Editing a nanobody against an Hpt domain-containing protein

Target, an Hpt domain-containing protein from Lachnospiraceae: MTLQELYEKLGGNYEGILERFGKEERIQRFVLLFLKDDSYDLFLGEFEKQNISEAFRAIHTLKGVCMNLGFEALFAPVNEITEALRREDLQKGEEWKESLVSEYKRHIELIRKYERECHGC

Starting binder, a nanobody of 123 residues: QVQLQESGGGLVQAGSSLRLACAATGSVKNIYMWGWYRQAPGKQRGMVAIIMPGGFFDYADSVKGRFTISRDNAKNTVYLQMNSLKPEDTATYYCHAESESYSGGKIYTSDYWGQGTQVTVSS

A model of the two together, with the target as the first chain:
């Protein structure tokens, strides 16, 4: 699987990211680093505890990561939860949680498949 | 709107250090990526360093180990510490920031650029 094919399956913006970063090697490195980003797990833990301030900081970081990597499909639920928590609206945040979990799992699975098929990673 | 103002450029000898600063004003809350770019006469503008949320950063190969990008969130300011300067580093250095907006299921970004600051490194 190529990096462009990965982005097509993710529903991401490969052309925009290539223009931004200029090199596929840089994009590949950032995509693989996403597997080590802990903001998703931190968000879930703090959100379940109803720690709005900490949950907001975590999801806001994940929003920035998704925006910078061109993960538009994952950005959607991340952005909705970010805005809900900015208003301290836990119920609205909860409405988007399942969409976030589904998209995050799908992204991680595809990126891990890409990593296993990538020679020289 | 975001306005970017660079400072810290100048004329120095090879081996010297400089620290560039870029202060942002305006709608700074939606900036998620900062960068330094440079352009020498007759060359295309190229990335020097970028910094993003989540500990994501990168440098051009030619400056790795010599330059460090950093951010002071309280001051909405990004820095470029430039050590062991070489004549090849001579260029106009531009601060860059990206802000985001979200509409119709898509992320839209707006690019902001500073006016540039000249760095000249003599041999």
């Amino acid at each position: 699987m190529t990096l462009q094919e990965l982005y097509e399956k993710l529903g991401g913006n490969y052309e925009g990211i290539l223009e931004r970063f200029g090199k596929e090697e840089r994009i590949q490195r950032f995509v693989l680093l996403f597997l080590k980003d802990d903001s998703y797990d931190l968000f879930l833990g703090e959100f379940e505890k109803q720690n709005i301030s900490e949950a907001f900081r975590a999801i806001h970081t994940l929003k920035g990561v998704c925006m910078n990597l061109g993960f538009e499909a994952l950005f959607a639920p991340v952005n909705e939860i970010t805005e809900a928590l900015r208003r301290e609206d836990l119920q609205k945040g909860e409405e988007w949680k399942e969409s976030l979990v589904s998209e995050y799992k799908r992204h991680i699975e595809l990126i891990r498949k890409y990593e296993r098929e990538c020679h020289g990673c | 709107q975001v306005q970017l103002q660079e400072s810290g450029g100048g004329l120095v000898q090879a081996g010297s250090s400089l620290r560039l600063a870029c202060a942002a004003t305006g709608s700074v809350k939606n900036i998620y990526m900062w960068g330094w770019y440079r352009q020498a006469p007759g060359k295309q503008r190229g990335m020097v360093a970028i910094i993003m949320p989540g500990g994501f950063f990168d440098y051009a190969d030619s400056v790795k180990g010599r330059f460090t990008i950093s951010r002071d969130n309280a001051k909405n300011t990004v820095y470029l510490q430039m050590n062991s300067l070489k004549p090849e580093d001579t260029a106009t250095y531009y601060c860059h920031a990206e802000s985001e907006s979200y509409s119709g299921g898509k992320i839209y970004t707006s690019d902001y650029w500073g006016q540039g600051t000249q760095v000249t490194v003599s041999s």

Residues are numbered sequentially along each chain, not by an antibody scheme. All structures and effects on binding described here were computed, and none was checked by experiment.

The site lay mostly on helices. It offered a hydrophobic patch around target F21, F30, L33 and V65, bordered by target R20, R26 and R29, and a neighboring stretch that included target H60, K63, G64, M67, N68 and F75. The starting binder laid I50, M52 and F56 of CDR2 on the patch, with Y32 and M33 of CDR1 alongside and Y102 and I107 of CDR3 reaching target F75. Binder D58, E98 and E100 formed salt bridges. Each variant was made from, and compared with, the best design up to that point, called the incumbent.

1. When M33L, F56A and I107W went into the binder, predicted affinity fell sharply. Binder M33 had rested on target R20 and F21, F56 on target F30, L33, F34, V65 and L69, and I107 on target M67, E72 and F75. The variant could not be placed reliably, so it had no new contacts to inspect. Cutting a well-surrounded ring down to a methyl group was a plausible cause, although three simultaneous edits left the blame uncertain. The starting design remained the incumbent.

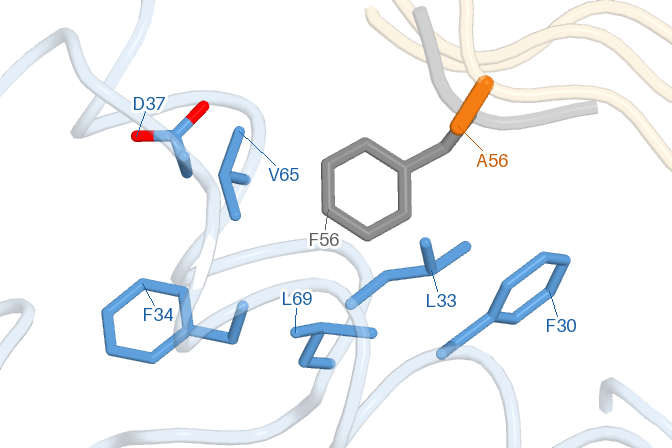
Binder edit F56A near target F30, L33, F34, V65 and L69, laid onto the earlier pose, with the old side chain gray, the new one orange and target residues blue. The close-ups each come from a single predicted structure, whose polar contacts are dashed; the text counts only contacts that most of the models share.

2. For the D58I variant, binding was expected to be much weaker than the incumbent's. Binder D58, in CDR2, had formed salt bridges with target R26 and R29 while lying against target F30. Isoleucine has no charge to offer those arginines, and no dependable pose emerged. Because this edit came alone, it suggested that the acid was an important anchor. D58 stayed.

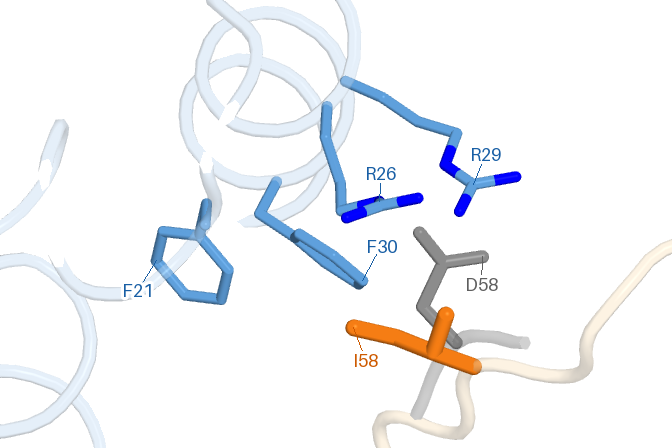
Binder edit D58I beside target R26, R29 and F30.

3. Edited by M33I and I107T, the binder was predicted to bind far less strongly, and both edits were dropped. The first put a branched side chain where a flexible methionine had met target R20 and F21. The second put a smaller, more polar one against target M67, E72 and F75. Either might have loosened the fit, but without a trustworthy model of the complex the two could not be told apart.

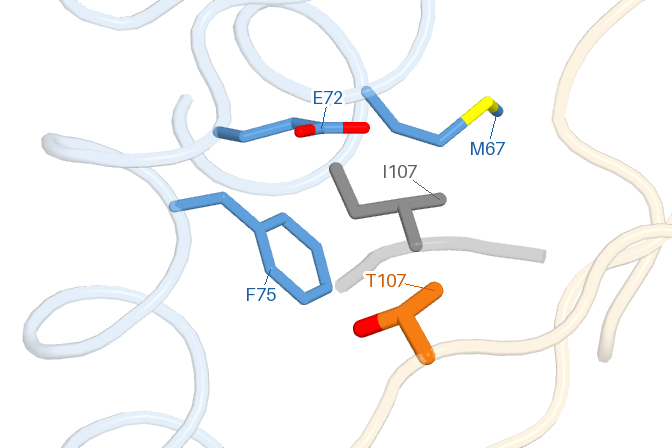
Binder edit I107T near target M67, E72 and F75, laid onto the earlier pose.

4. The variant with Y32F and Y102K was modeled as likely to bind much less avidly than the incumbent. Binder Y32 had hydrogen-bonded to target H60, leaned on target G64 and M67, and reached target N68 through a backbone hydrogen bond. Binder Y102 had touched target F75. The edits removed a hydroxyl from one position and replaced a ring with a positive charge at the other. The binding position became uncertain, leaving the cause open, and neither edit was kept.

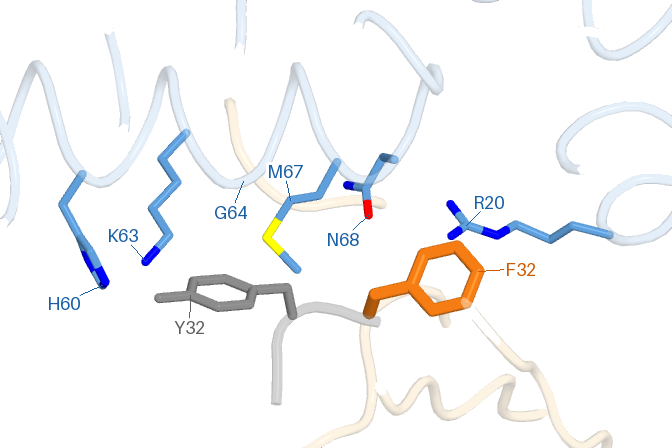
Binder edit Y32F among target H60, G64, M67 and N68.

5. With F56W in the binder, computed affinity dropped steeply. The tryptophan still met target F30, L33, F34, V65 and L69, as the phenylalanine had, and it added target D37. The contacts therefore did not explain the loss. The larger ring may have fitted the patch awkwardly, since touching the same neighbors does not guarantee comfortable packing. F56 was retained.

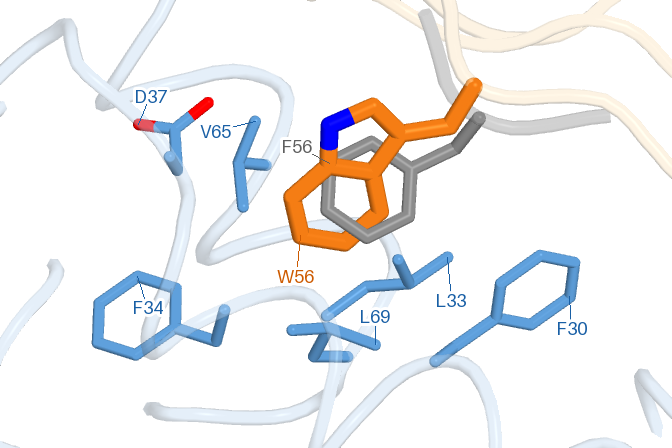
Binder edit F56W with target F30, L33, F34, D37, V65 and L69.

6. For I107Y, binding was expected to be stronger than the incumbent's. Binder I107 had touched target M67, E72 and F75, whereas the tyrosine settled against F75 alone. Elsewhere, binder Y32 gave up its hydrogen bond to target H60 and its contact with G64 but came to rest on target N68, and binder P53 picked up target T61. An aromatic partner may have suited target F75, though these mixed shifts gave no clear explanation. This variant became the incumbent.

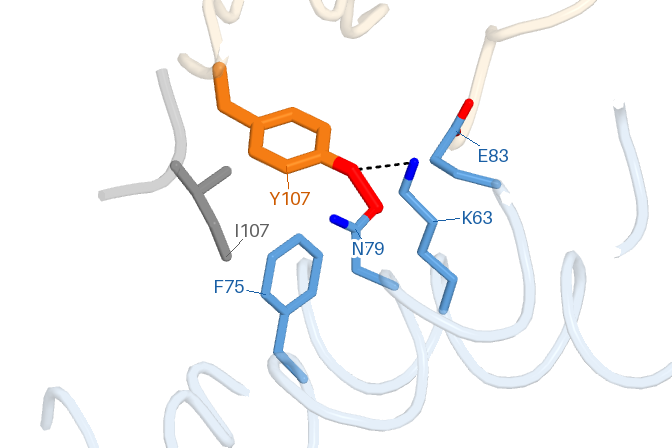
Binder edit I107Y near target F75 and N79, with the old binder laid onto the new pose.

7. Once edited by Y32F and M52L, the binder was expected to hold the target far less strongly. Binder Y32 had been lying on target M67 and N68, and M52 on target F21, F30 and N68. Both replacements were chemically conservative, yet the pair yielded no credible pose, and the old contacts offered no obvious reason. The incumbent was unchanged.

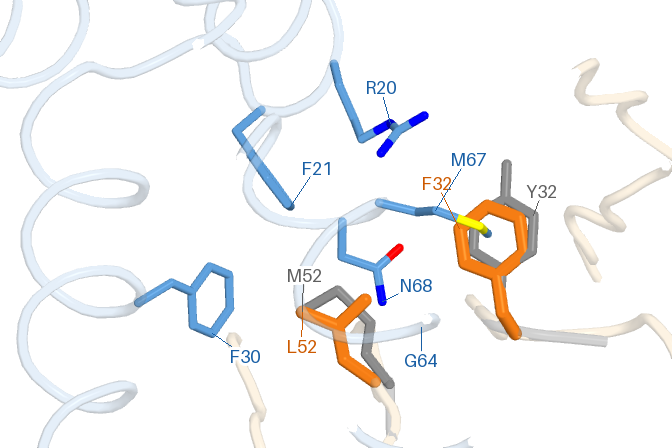
Binder edits Y32F and M52L near target F21, F30, M67 and N68.

8. The variant carrying I31V, Y32F and T109Y was predicted to bind less avidly than the incumbent. Binder position 31 made no lasting contact before or after. F32 preserved the tyrosine's packing on target M67 and N68 and its backbone hydrogen bond, while Y109 in CDR3 pressed on target M67, which the threonine had only grazed. However, binder P53 lost target T61, and F56 lost target F34 and L69. The added bulk may have nudged CDR2 out of place, but no edit was isolated. All three were discarded.

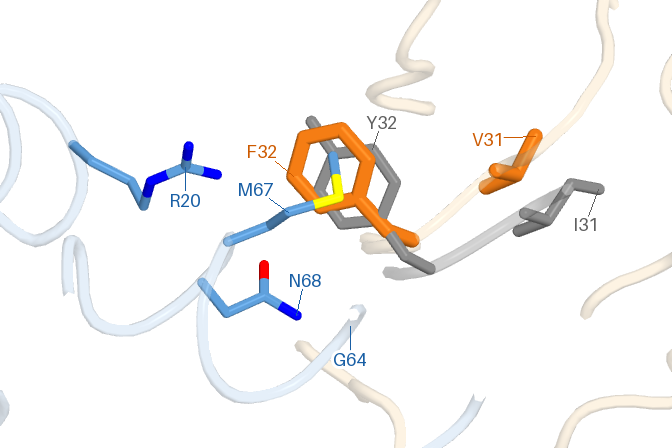
Binder edits Y32F and I31V near target R20, G64, M67 and N68.

9. Putting P53I and F56S into the binder lowered its predicted affinity. In CDR2, I53 kept the proline's contacts with target T61 and G64 and added V65. S56 reached only target F30, abandoning target L33, F34, V65 and L69. Binder N30, Y32 and M33 gained contacts, while E100 lost target M67 and Y107 lost target F75. The uncovered hydrophobic patch seemed the likeliest cost, and the pair was set aside.

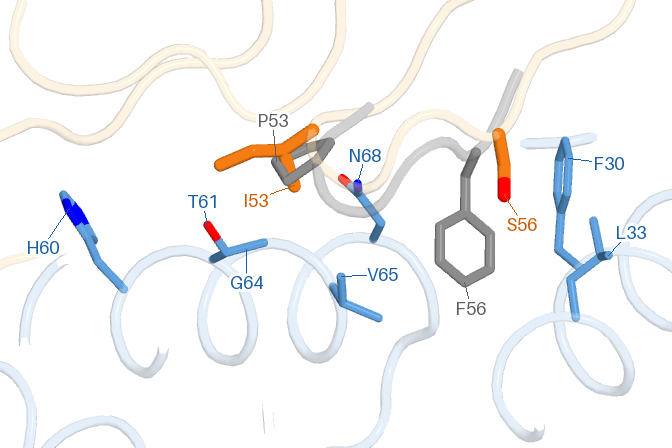
Binder edits F56S and P53I with target F30, L33, T61, G64 and V65.

10. For M52L with P53I, binding was expected to be stronger than the incumbent's. Binder L52 took over the methionine's contacts with target F21, F30 and N68, and I53 again extended from target T61 and G64 to V65. Binder N30 also met target H60, and E100 gained a hydrogen bond to it. Fuller hydrophobic coverage, this time with F56 intact, may have helped. Both edits had appeared in losing variants, so those losses had not ruled out either residue. The pair went forward in the new incumbent.

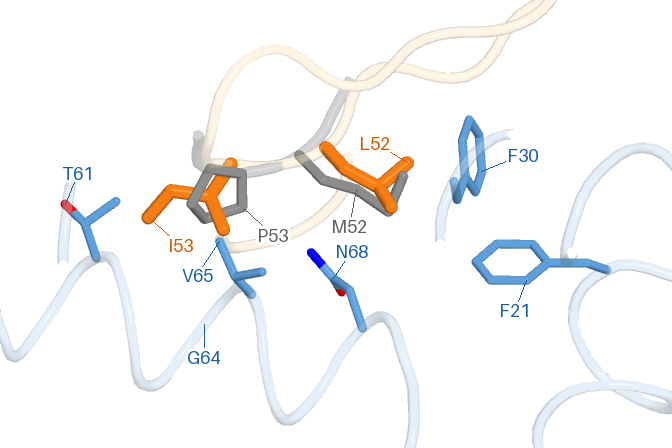
Binder edits P53I and M52L with target F21, F30, T61, G64, V65 and N68.

11. Edited by Y32F and G54N, the binder was predicted to bind more strongly. Binder F32 held the same contacts with target M67 and N68 as the tyrosine. G54, in CDR2, had merely brushed target D37, T61 and V65, but the asparagine hydrogen-bonded to D37 and lay against V65. Binder M33, M47 and F56 gained target R20, R26 and D37 respectively, while N30 lost target H60 and F56 lost target F34. The new hydrogen bond was an attractive explanation, although G54N was not tested alone. Both edits joined the incumbent.

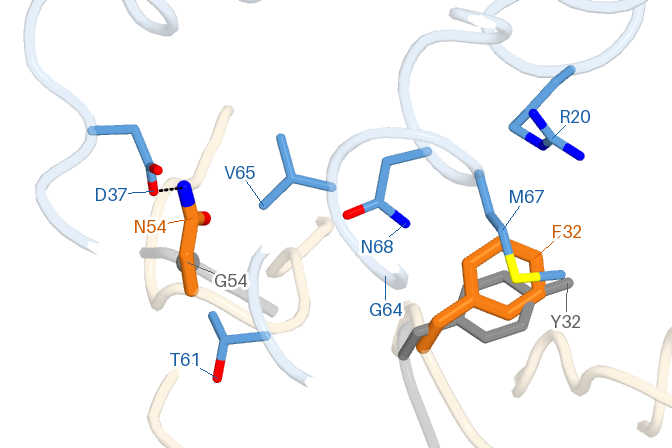
Binder edits Y32F and G54N near target D37, V65, M67 and N68.

12. The variant with I50A and L52G was expected to bind far less avidly than the incumbent. Binder I50 and L52 had together covered target F21 and F30. A50 made no sustained contact, and G52 only skimmed target N68. Binder I53 gained packing and a backbone hydrogen bond at target N68, amid other small shifts, but this apparently could not make up for stripping two side chains from the aromatic patch. The edits were rejected.

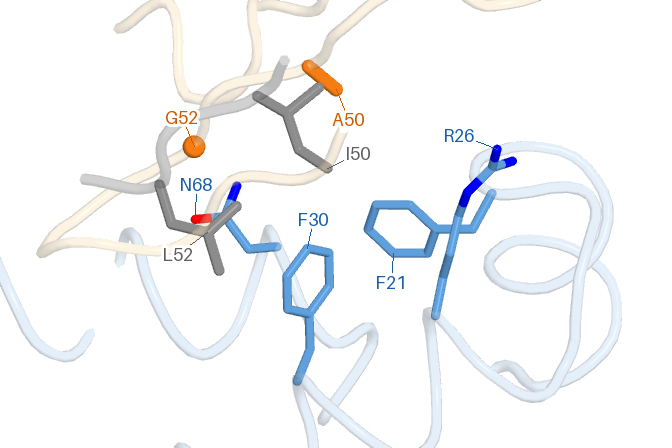
Binder edits L52G and I50A near target F21, F30 and N68.

13. When M33L, L52Q and Y102R were introduced, predicted affinity rose. Binder L33 kept the methionine's contact with target R20 and traded target F21 for N68. Binder Q52 also released target F21, but stayed on F30 and N68, added V65, and hydrogen-bonded to N68. Position 102 had no persistent contact as either tyrosine or arginine. Binder F32 lost its backbone hydrogen bond to target N68 and I53 lost target V65, while N30, F32 and I50 gained target H60, R20 and R26 respectively. Glutamine may have suited this boundary between hydrophobic and polar surface, though the credit belonged to the three edits together. All were carried forward.

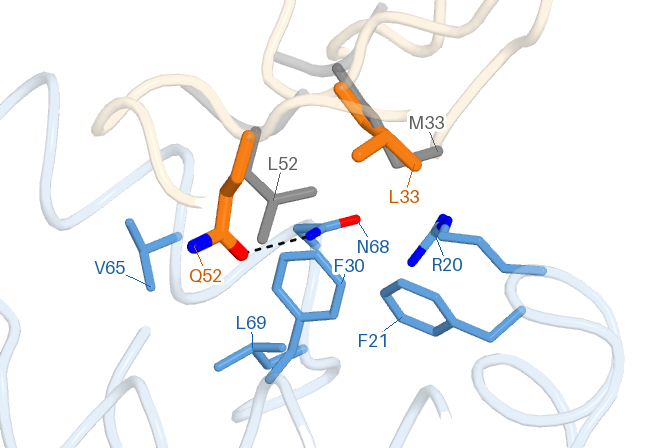
Binder edits L52Q and M33L with target R20, F21, F30, V65 and N68.

14. For the variant with L33R, Q52R and F56L, binding was expected to be far weaker than the incumbent's. Binder L33 had sat against target R20 and N68, Q52 against target F30, V65 and N68, and F56 against target F30, L33, K36 and D37. No reliable pose was found. Two new positive charges near an arginine-rich surface could have been repelled, and the loss of the ring could have compounded that. The incumbent stood.

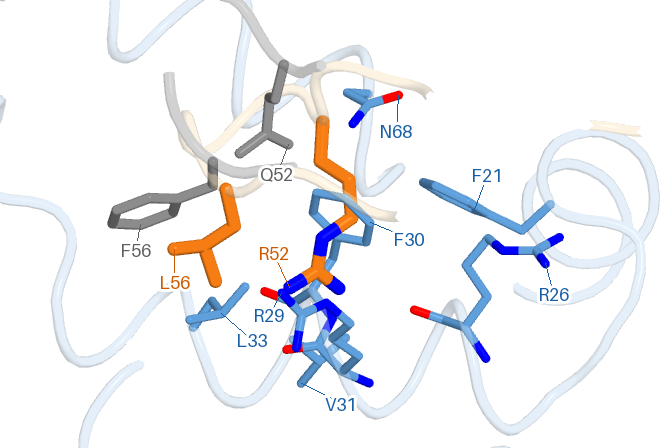
Binder edits Q52R and F56L near target R26, R29, F30, L33 and N68, laid onto the earlier pose.

15. After N54G and E100D, the binder was predicted to bind much less strongly. The first edit removed the side chain that hydrogen-bonded to target D37 and touched V65. The second shortened the acid that paired with target K63 and rested on M67. The complex could not be modeled with confidence. Earlier incumbents had managed with G54, so the shorter reach of D100 may have contributed, but the effects were not separated. Neither edit was adopted.

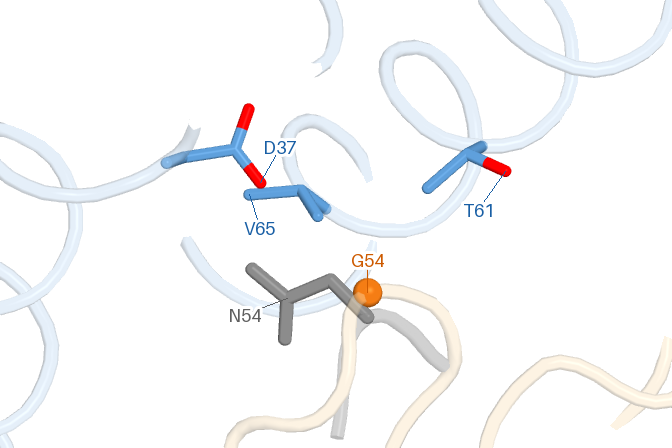
Binder edit N54G beside target D37, T61 and V65.

16. The variant with F56Y and D58K was computed to bind far less avidly than the incumbent, and it was not kept. Tyrosine added a hydroxyl to the ring lying on target F30, L33, K36 and D37. Lysine reversed the charge that had paired with target R26 and R29. No convincing pose remained. Repulsion from the arginines was a reasonable inference, consistent with D58I, although F56Y may have added its own cost.

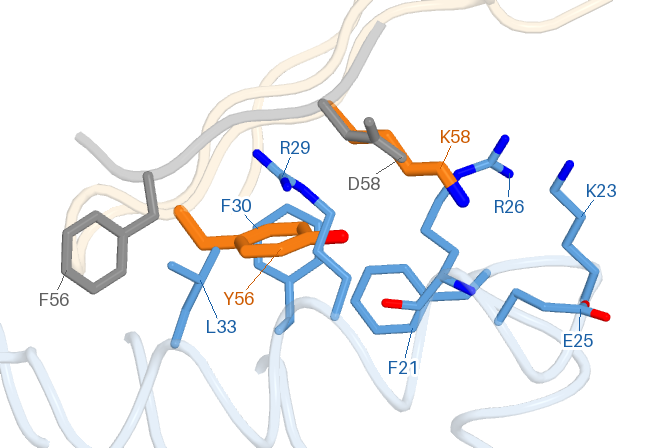
Binder edits D58K and F56Y near target R26, R29, F30 and L33, laid onto the earlier pose.

The best design overall was variant 13, which differed from the start by Y32F, M33L, M52Q, P53I, G54N, Y102R and I107Y. It was predicted to bind far more strongly than the starting nanobody, with a confidently modeled interface.

Final binder: QVQLQESGGGLVQAGSSLRLACAATGSVKNIFLWGWYRQAPGKQRGMVAIIQINGFFDYADSVKGRFTISRDNAKNTVYLQMNSLKPEDTATYYCHAESESRSGGKYYTSDYWGQGTQVTVSS

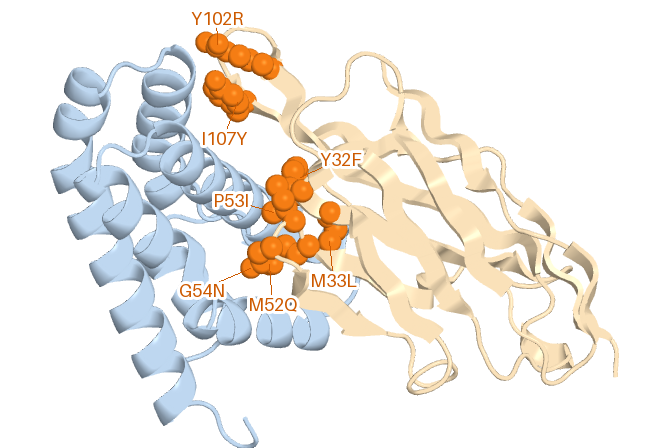
The whole final complex, with the target pale blue, the binder pale orange and the side chains that differ from the start as orange spheres.

The predictions favored a binder whose CDR2 covered the target's hydrophobic patch, with I50 on target F21 and F30 and phenylalanine at 56 on target F30 and L33. Every variant that replaced F56 fared worse, though only tryptophan was tried alone. Binder position 52 accommodated methionine, leucine or glutamine, the last hydrogen-bonding to target N68. Next to it, the favored combination had I53 on target T61 and G64 and N54 bonded to target D37. In CDR1, it had F32 and L33 against target R20 and N68, although Y32F and M33L also appeared in losing variants. Tyrosine at binder 107, which in the final model lay on target F75 and hydrogen-bonded to N79, was the one gain shown by a lone edit.

Around the rim, the predictions favored acids facing the target's positive charges: binder D58 for target R26 and R29, and E100 for target K63, with the unedited E98 pairing with target R20. They argued against removing or reversing the charge at binder 58 and against shrinking 50 and 52 together or enlarging 56. Less certainly, they also argued against shortening E100 or placing arginines at binder 33 and 52.